# An antibody against an Apibacter acetyltransferase domain

How does an antibody hold on to a surface where greasy side chains lie among acids? That was the problem at this site on an acetyltransferase (GNAT) domain-containing protein from Apibacter. Leucine and isoleucine favor being covered, whereas aspartate and glutamate give up their water reluctantly unless offered a polar partner.

The target sequence was: MKFEKLNLLDLNEVIFIENIYTKSFPVEERRPTDKMFKIYEDYKDKFKILLCIKDNERIGFITYWKLNNFIFIEHFAISSDYRRLGYGSKIMQLFIKKISLPIVLEVEPPSSHWDERRIIFYERLGFKLWNTIEYMQPSYHQDGKSYPMKLMSLREINIDKEYQNVINLIHSEVYHV

The starting heavy and light variable domains were: VH: QVQLVQSGAEVKKPGSSVKVSCKASGGSISDYSISWVRQAPGQGLEWMGWIDPGDGKTNYAQKFQGRVIITADESSNTAYMELNSLKSEDTAVYYCAKGPYYQDRSKRRSFIGILDIWGQGTMVTVSS VL: DIVLTQTPLSLPVSLGDQASISCRSSQSLVDADGGIKLHWYLQKPGQSPKLLIYKASRRFSGVPDRFSGSGSGTDFTLKISRVEAEDLGVYFCSQESEDRRITFGAGTKLELK

Predicted starting complex, target first:
Amino acid sequence: MKFEKLNLLDLNEVIFIENIYTKSFPVEERRPTDKMFKIYEDYKDKFKILLCIKDNERIGFITYWKLNNFIFIEHFAISSDYRRLGYGSKIMQLFIKKISLPIVLEVEPPSSHWDERRIIFYERLGFKLWNTIEYMQPSYHQDGKSYPMKLMSLREINIDKEYQNVINLIHSEVYHV
Amino acid sequence: QVQLVQSGAEVKKPGSSVKVSCKASGGSISDYSISWVRQAPGQGLEWMGWIDPGDGKTNYAQKFQGRVIITADESSNTAYMELNSLKSEDTAVYYCAKGPYYQDRSKRRSFIGILDIWGQGTMVTVSS
Amino acid sequence: DIVLTQTPLSLPVSLGDQASISCRSSQSLVDADGGIKLHWYLQKPGQSPKLLIYKASRRFSGVPDRFSGSGSGTDFTLKISRVEAEDLGVYFCSQESEDRRITFGAGTKLELK
Repeated sequence: MKFEKLNLLDLNEVIFIENIYTKSFPVEERRPTDKMFKIYEDYKDKFKILLCIKDNERIGFITYWKLNNFIFIEHFAISSDYRRLGYGSKIMQLFIKKISLPIVLEVEPPSSHWDERRIIFYERLGFKLWNTIEYMQPSYHQDGKSYPMKLMSLREINIDKEYQNVINLIHSEVYHV
Repeated sequence: QVQLVQSGAEVKKPGSSVKVSCKASGGSISDYSISWVRQAPGQGLEWMGWIDPGDGKTNYAQKFQGRVIITADESSNTAYMELNSLKSEDTAVYYCAKGPYYQDRSKRRSFIGILDIWGQGTMVTVSS
Repeated sequence: DIVLTQTPLSLPVSLGDQASISCRSSQSLVDADGGIKLHWYLQKPGQSPKLLIYKASRRFSGVPDRFSGSGSGTDFTLKISRVEAEDLGVYFCSQESEDRRITFGAGTKLELK
């Protein structure tokens, strides 16, 4: 398994990501596809899009931000054609090996069976849930809404000291608030 | 970045044949579909057919069925269009263009009729 | 075969004008999965066609945001919010059919008044 950087001039790659992104994430959990590609084009040093490759086949993608001294994973999805084959865990393990910085991501608070499964998935990969930190995810859509979420991280972050700076960077850089 | 470079202009007599080449660089032609589109002077665009160079399958517009042969050679990274039994109305600029396709889990390729990169065109003049 | 009808065939403009080009299909261009099989090209004088918009509304990489596409079903529109000299040329819509064939509209020539 390996990663390839998205080439916006290769419509095979662009159409692949468009299909997974729109099928995997409801409208409220994502920006419009053309806006995502515009951000990728304009902010290459900060915002990254990787294709996930197995045996010369595209199986998924990952988007992430380089925010000063940590990485924020925004979206991660495996194509429905390849789900429930253990590839999500293997791809995330490979991504973690590729990155030396601390990694931060958002999850739904543990209220459903599915929410708990996602938290356990990342905990098995070594992520820690920020139990005591209240976090509100801003809306992508400038509608005044925000959503209670939880943060998880991998590698050394002094959560008690750094949590507000991490939250501020995510809000300002990713959500533009 | 993929580029498509076509062979030079040709002057042909009625009843003869022409074979236009389309060489890809910056990528393998087997990753894309290759279409041929012609444009008579002062006229619109007319799709002739496509090839999937990966498996050699072709699809021709009904107007050209039996007269056009589209081929690809992976070793030279080149596609070809041959048009037989030329008439004066075949005088046109002939373009090659590449497009994406969707490949599902069963490894089948689905044609996507988007032509994102075009060759420079090849003028073919048919006159007596 | 699916017929694409473009209107107008000729569109005289002044630089800075808004421009709107219509493409009407004889059949719906929306597939069972909701994908739209209508695309737009620009051919500048003396040049090969270039992709502008795919799937009715998606700008190809490098296409300025003054170009926008809209529509679904049988009626599609390409808009230019402020025409520049480099936008002059012939605009073609195209479609792909279920039998994997392409057709083009007759073209709309965007030209100076």

Structures and outcomes alike came from computation, and no experiment checked which way binding moved. Residues are numbered sequentially along each chain, and antibody positions are labelled heavy or light. Each trial was compared with the working design, meaning the best one so far.

## The hydrophobic patch and its rim

Trial 1 changed light serine 61 to tyrosine, in CDR-L2, and was predicted to be advantageous. The serine had rested against target Leu8. The tyrosine kept that contact and reached target Leu9 and Glu41, while light Arg59 gained a salt bridge to target Asp34. A ring with a polar tip plausibly suited this partly greasy, partly acidic rim. The replacement was kept.

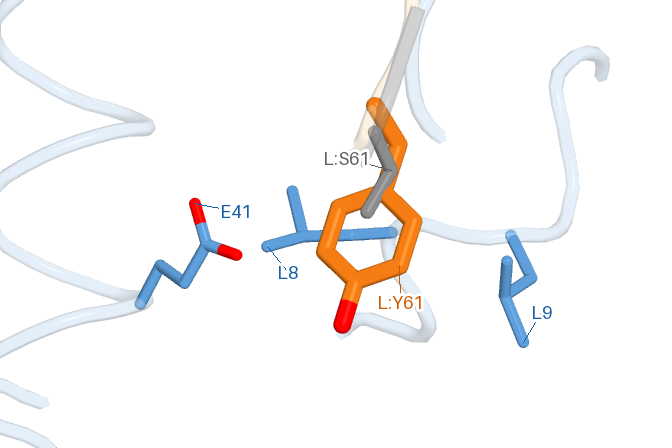
Light serine 61 to tyrosine, with the old side chain gray, the new one orange, and target Leu8, Leu9 and Glu41 blue. These views use one predicted model apiece and draw its polar contacts as dashes; the text follows the consensus of the predictions, so the two can differ.

In trial 2, heavy isoleucine 114 to leucine, in CDR-H3, was predicted to be damaging. Both side chains lay against target Leu11, so the contacts alone did not explain the loss. Perhaps moving the branch point spoiled the fit. Isoleucine stayed.

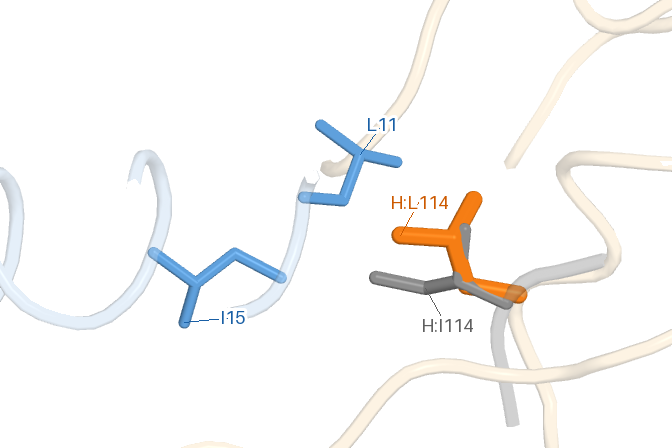
Heavy isoleucine 114 to leucine, beside target Leu11 and Ile15.

Trial 3 took heavy tyrosine 101 to phenylalanine, also in CDR-H3, and was predicted to be tolerated, with essentially no change. Either residue hydrogen-bonded to target Asn12 through its backbone, which suggested that the hydroxyl was dispensable. The working design retained tyrosine.

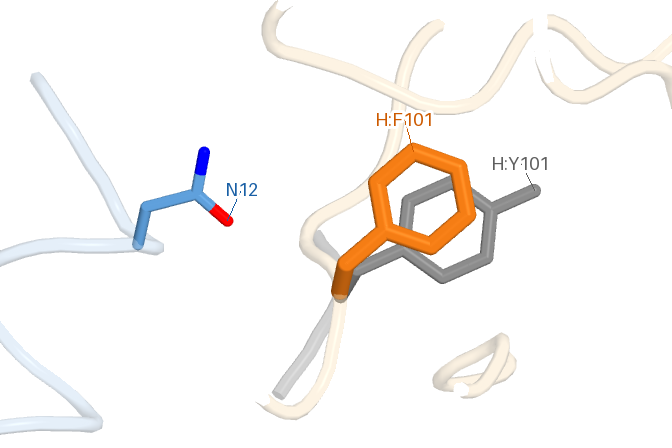
Heavy tyrosine 101 to phenylalanine, near target Asn12.

Heavy isoleucine 114 to glycine, trial 4, was predicted to be severely damaging and was discarded. Isoleucine had covered target Leu11; with glycine, the complex could not be modelled reliably. Taken with the leucine result, this suggested that both bulk and shape mattered here.

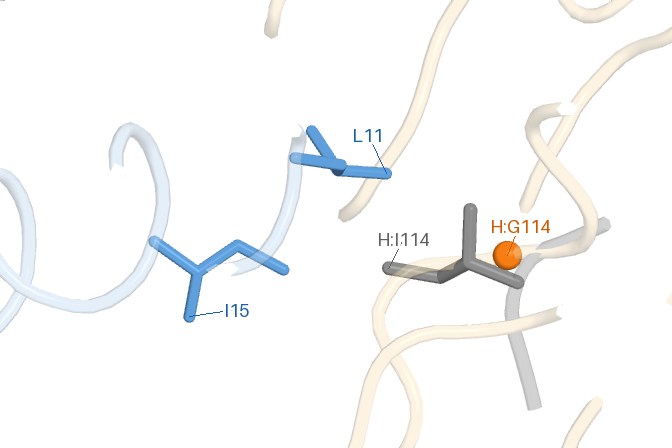
Heavy isoleucine 114 to glycine, with target Leu11 and Ile15.

Trial 5 changed heavy proline 100 to glycine, a CDR-H3 replacement predicted to be damaging. Proline had nestled against target Leu11, Asn12 and Ile15, whereas glycine only grazed Asn12, and the antibody shifted. Heavy Ile112 left target Ile15, and heavy Arg105 lost its hydrogen bond to the backbone of target Asp81. Heavy Tyr102 now met target Ile15 and Asn19, and heavy Asp104 paired with target Lys23, evidently without compensating. Proline probably supplied both surface and stiffness, and it remained.

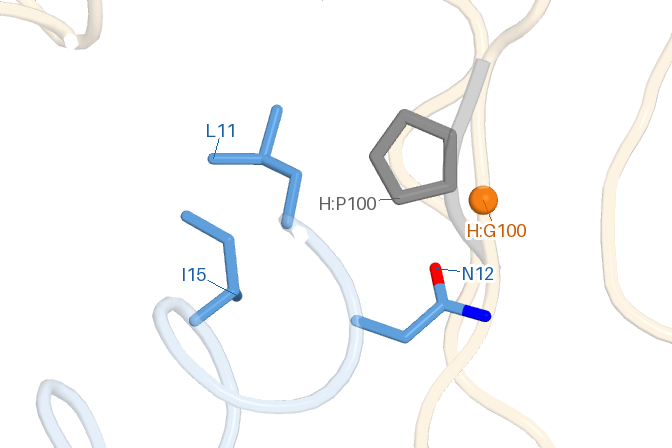
Heavy proline 100 to glycine, beside target Leu11, Asn12 and Ile15.

For trial 6, light phenylalanine 60 to arginine in CDR-L2, the predicted effect was advantageous. Phenylalanine had touched only target Leu11. Arginine lay along target Leu9 and Leu11 and hydrogen-bonded to the backbone of target Leu8 and Leu9. Think of arginine as a greasy stalk with a polar head: the stalk apparently preserved the packing, while the head donated hydrogen bonds that phenylalanine could not. It joined the working design.

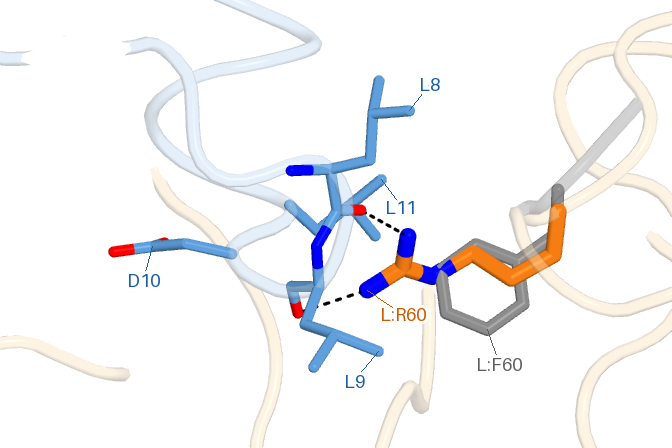
Light phenylalanine 60 to arginine, with target Leu8, Leu9, Asp10 and Leu11.

## The heavy loops and the acidic flank

Trial 7 combined heavy aspartate 31 to asparagine, in CDR-H1, with heavy tyrosine 101 to threonine and heavy serine 106 to aspartate, in CDR-H3. The set was predicted to be tolerated, making little difference, and was not adopted. Heavy positions 31 and 101 kept their backbone hydrogen bonds to target Asn12, and heavy position 106 had no lasting contact before or after. Bonds made by the backbone seemed to leave some freedom in the side chain.

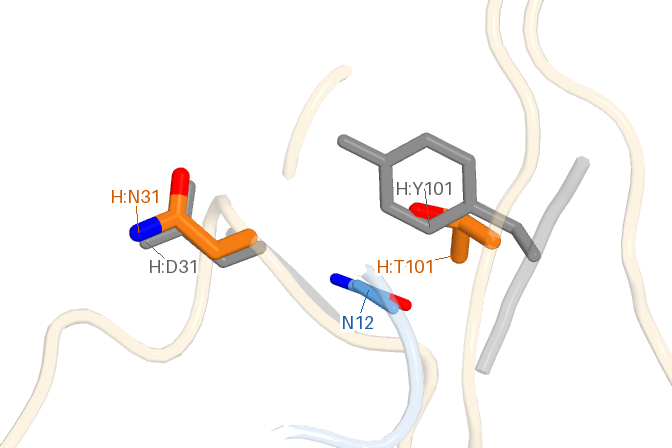
Heavy aspartate 31 to asparagine and heavy tyrosine 101 to threonine, around target Asn12.

In trial 8, heavy arginine 105 to tryptophan, in CDR-H3, was predicted to be damaging. Arginine had leaned on target Asp81. Tryptophan spread across target Phe16, Arg58, Ile59, Ser79, Asp81 and Tyr82, hydrogen-bonding to Ser79 and Asp81, while light Arg58 gained a salt bridge to target Asp34. These richer contacts did not account for the result, and arginine stayed.

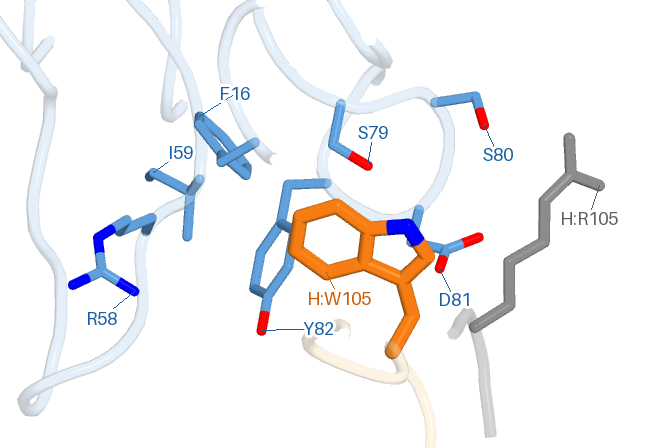
Heavy arginine 105 to tryptophan, among target Phe16, Arg58, Ile59, Ser79, Asp81 and Tyr82.

Trial 9 brought together heavy glutamine 103 to arginine, heavy arginine 105 to lysine and light arginine 60 to tyrosine, with an effect predicted to be damaging. In CDR-H3, heavy Arg103 turned a glancing contact with target Glu57 into a salt bridge, and heavy Lys105 stayed against target Asp81, adding a backbone hydrogen bond. Light Tyr60, however, kept only target Leu11, giving up the packing on Leu9 and the bonds to the target backbone. That loss was a plausible cause, though no replacement was isolated. None was kept.

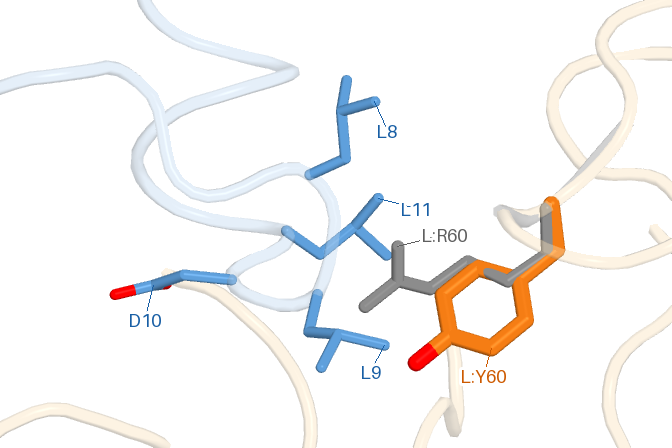
Light arginine 60 to tyrosine, with target Leu8, Leu9, Asp10 and Leu11.

Heavy serine 106 to aspartate, alone in trial 10, was predicted to be tolerated and effectively neutral. Neither residue made a persistent contact with the target, and the working design was unchanged.

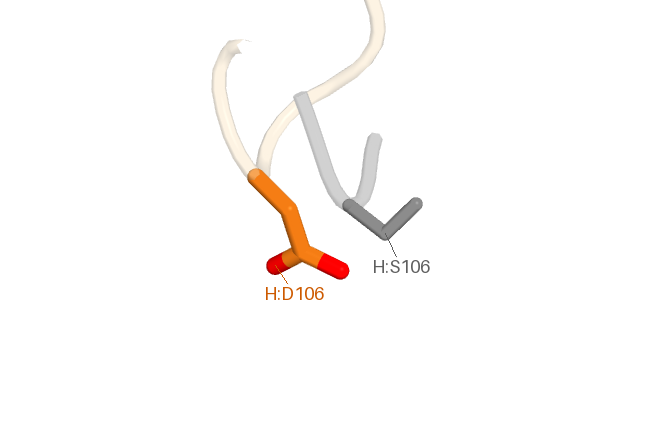
Heavy serine 106 to aspartate, with no target residue near enough to be drawn.

Trial 11 changed heavy aspartate 31 to asparagine, heavy aspartate 104 to threonine and heavy serine 106 to aspartate. Together they were predicted to be advantageous, and all were carried forward. Heavy Asn31 preserved the backbone bond to target Asn12. Heavy Asp104 had brushed target Asp81, and threonine also skimmed target Glu57 and Tyr82. Heavy position 106, previously unengaged, now made backbone hydrogen bonds to target Glu57 and Tyr82, despite bringing its negative charge near that glutamate. Heavy Arg105 settled against target Tyr82, and heavy Lys107 traded its salt bridge with target Glu57 for a backbone hydrogen bond.

What differed from trials 7 and 10? Threonine at heavy position 104 was the new ingredient, and removing an acid there may have let the loop settle closer. But it was never tried alone, so the credit belonged to the combination.

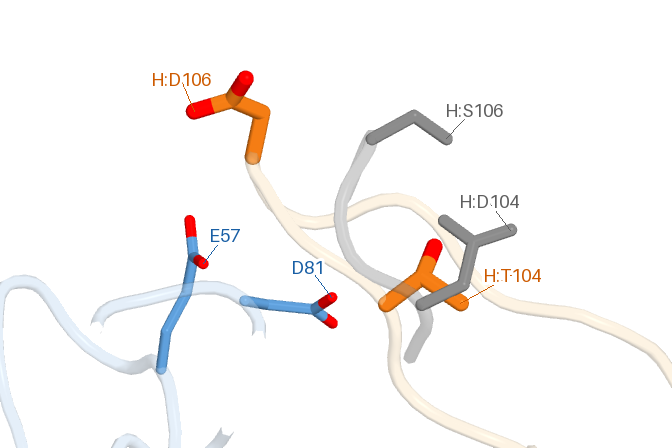
Heavy serine 106 to aspartate and heavy aspartate 104 to threonine, near target Glu57 and Asp81, with the old antibody laid onto the new pose.

## Around target Asn12 and Glu57

Trial 12, heavy tyrosine 32 to tryptophan in CDR-H1, was predicted to be damaging. Tyrosine had rested on target Asn12, which the larger ring hardly reached. Heavy Gln1 left target Leu9, heavy Tyr102 left target Asn19, and heavy Asp106 lost its backbone bond to target Glu57, although light Arg58 gained packing and a salt bridge with target Glu18. The extra bulk may have unsettled the heavy loops, and the replacement was dropped.

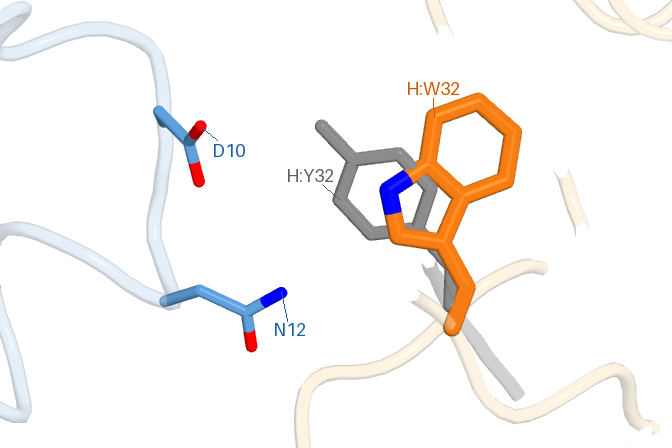
Heavy tyrosine 32 to tryptophan, near target Asp10 and Asn12.

Trial 13 took heavy tyrosine 32 to phenylalanine, and this too was predicted to be damaging. The ring no longer held against target Asn12. Backbone bonds vanished from heavy Asn31 to that residue, and from heavy Asp106 and Lys107 to target Glu57, while heavy Tyr102 and light Tyr54 picked up target Ile15. Tyrosine stayed, its size and hydroxyl both apparently useful.

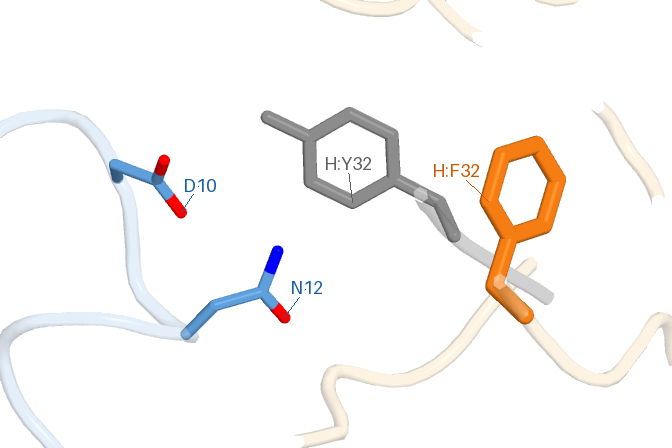
Heavy tyrosine 32 to phenylalanine, near target Asp10 and Asn12.

In trial 14, heavy aspartate 106 to lysine was predicted to be damaging. You might have expected lysine to pair with target Glu57, yet it made only slight contact. The backbone bonds to target Glu57 and Tyr82 disappeared, and heavy Arg105 came off that tyrosine, though heavy Tyr32 gained a hydrogen bond to target Asp10. Loop geometry seemed to outweigh simple charge matching, and aspartate remained.

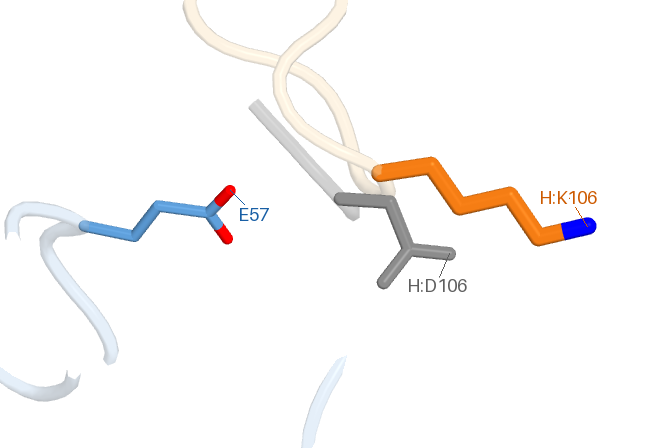
Heavy aspartate 106 to lysine, beside target Glu57.

## The whole interface

The best design emerged from trial 11, carrying light Arg60 and Tyr61 with heavy Asn31, Thr104 and Asp106. Together these replacements were predicted to be strongly advantageous over the start, and the interface was modelled with confidence.

Its sequences were: VH: QVQLVQSGAEVKKPGSSVKVSCKASGGSISNYSISWVRQAPGQGLEWMGWIDPGDGKTNYAQKFQGRVIITADESSNTAYMELNSLKSEDTAVYYCAKGPYYQTRDKRRSFIGILDIWGQGTMVTVSS VL: DIVLTQTPLSLPVSLGDQASISCRSSQSLVDADGGIKLHWYLQKPGQSPKLLIYKASRRRYGVPDRFSGSGSGTDFTLKISRVEAEDLGVYFCSQESEDRRITFGAGTKLELK

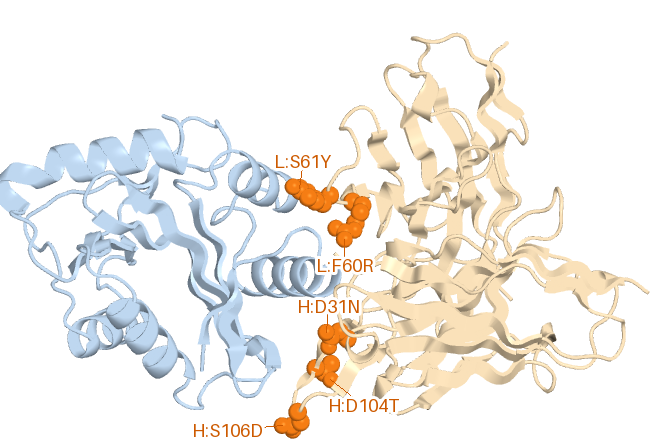
The final complex, with the target pale blue, the antibody pale orange, and side chains that differ from the start as orange spheres.

So what did this target want? At the hydrophobic patch around target Leu11 and Ile15, the predictions favored closely fitting nonpolar side chains, notably heavy Pro100 and Ile114. At the rim by target Leu8 and Leu9, they favored residues combining packing surface with a polar end, light Arg60 and Tyr61. Target Asn12 was best served by tyrosine at heavy position 32, while heavy positions 31 and 101 bonded through their backbones and accepted the alternatives tried. Along target Glu57, Asp81 and Tyr82, the preference was for a loop rich in backbone hydrogen bonds, with heavy Thr104, Arg105 and Asp106 together.

The predictions argued against glycine at heavy position 100 or 114, leucine at heavy 114, the other rings tried at heavy 32, and tryptophan at heavy 105. They also disfavored lysine at heavy 106, where an opposite charge came at the expense of backbone bonds.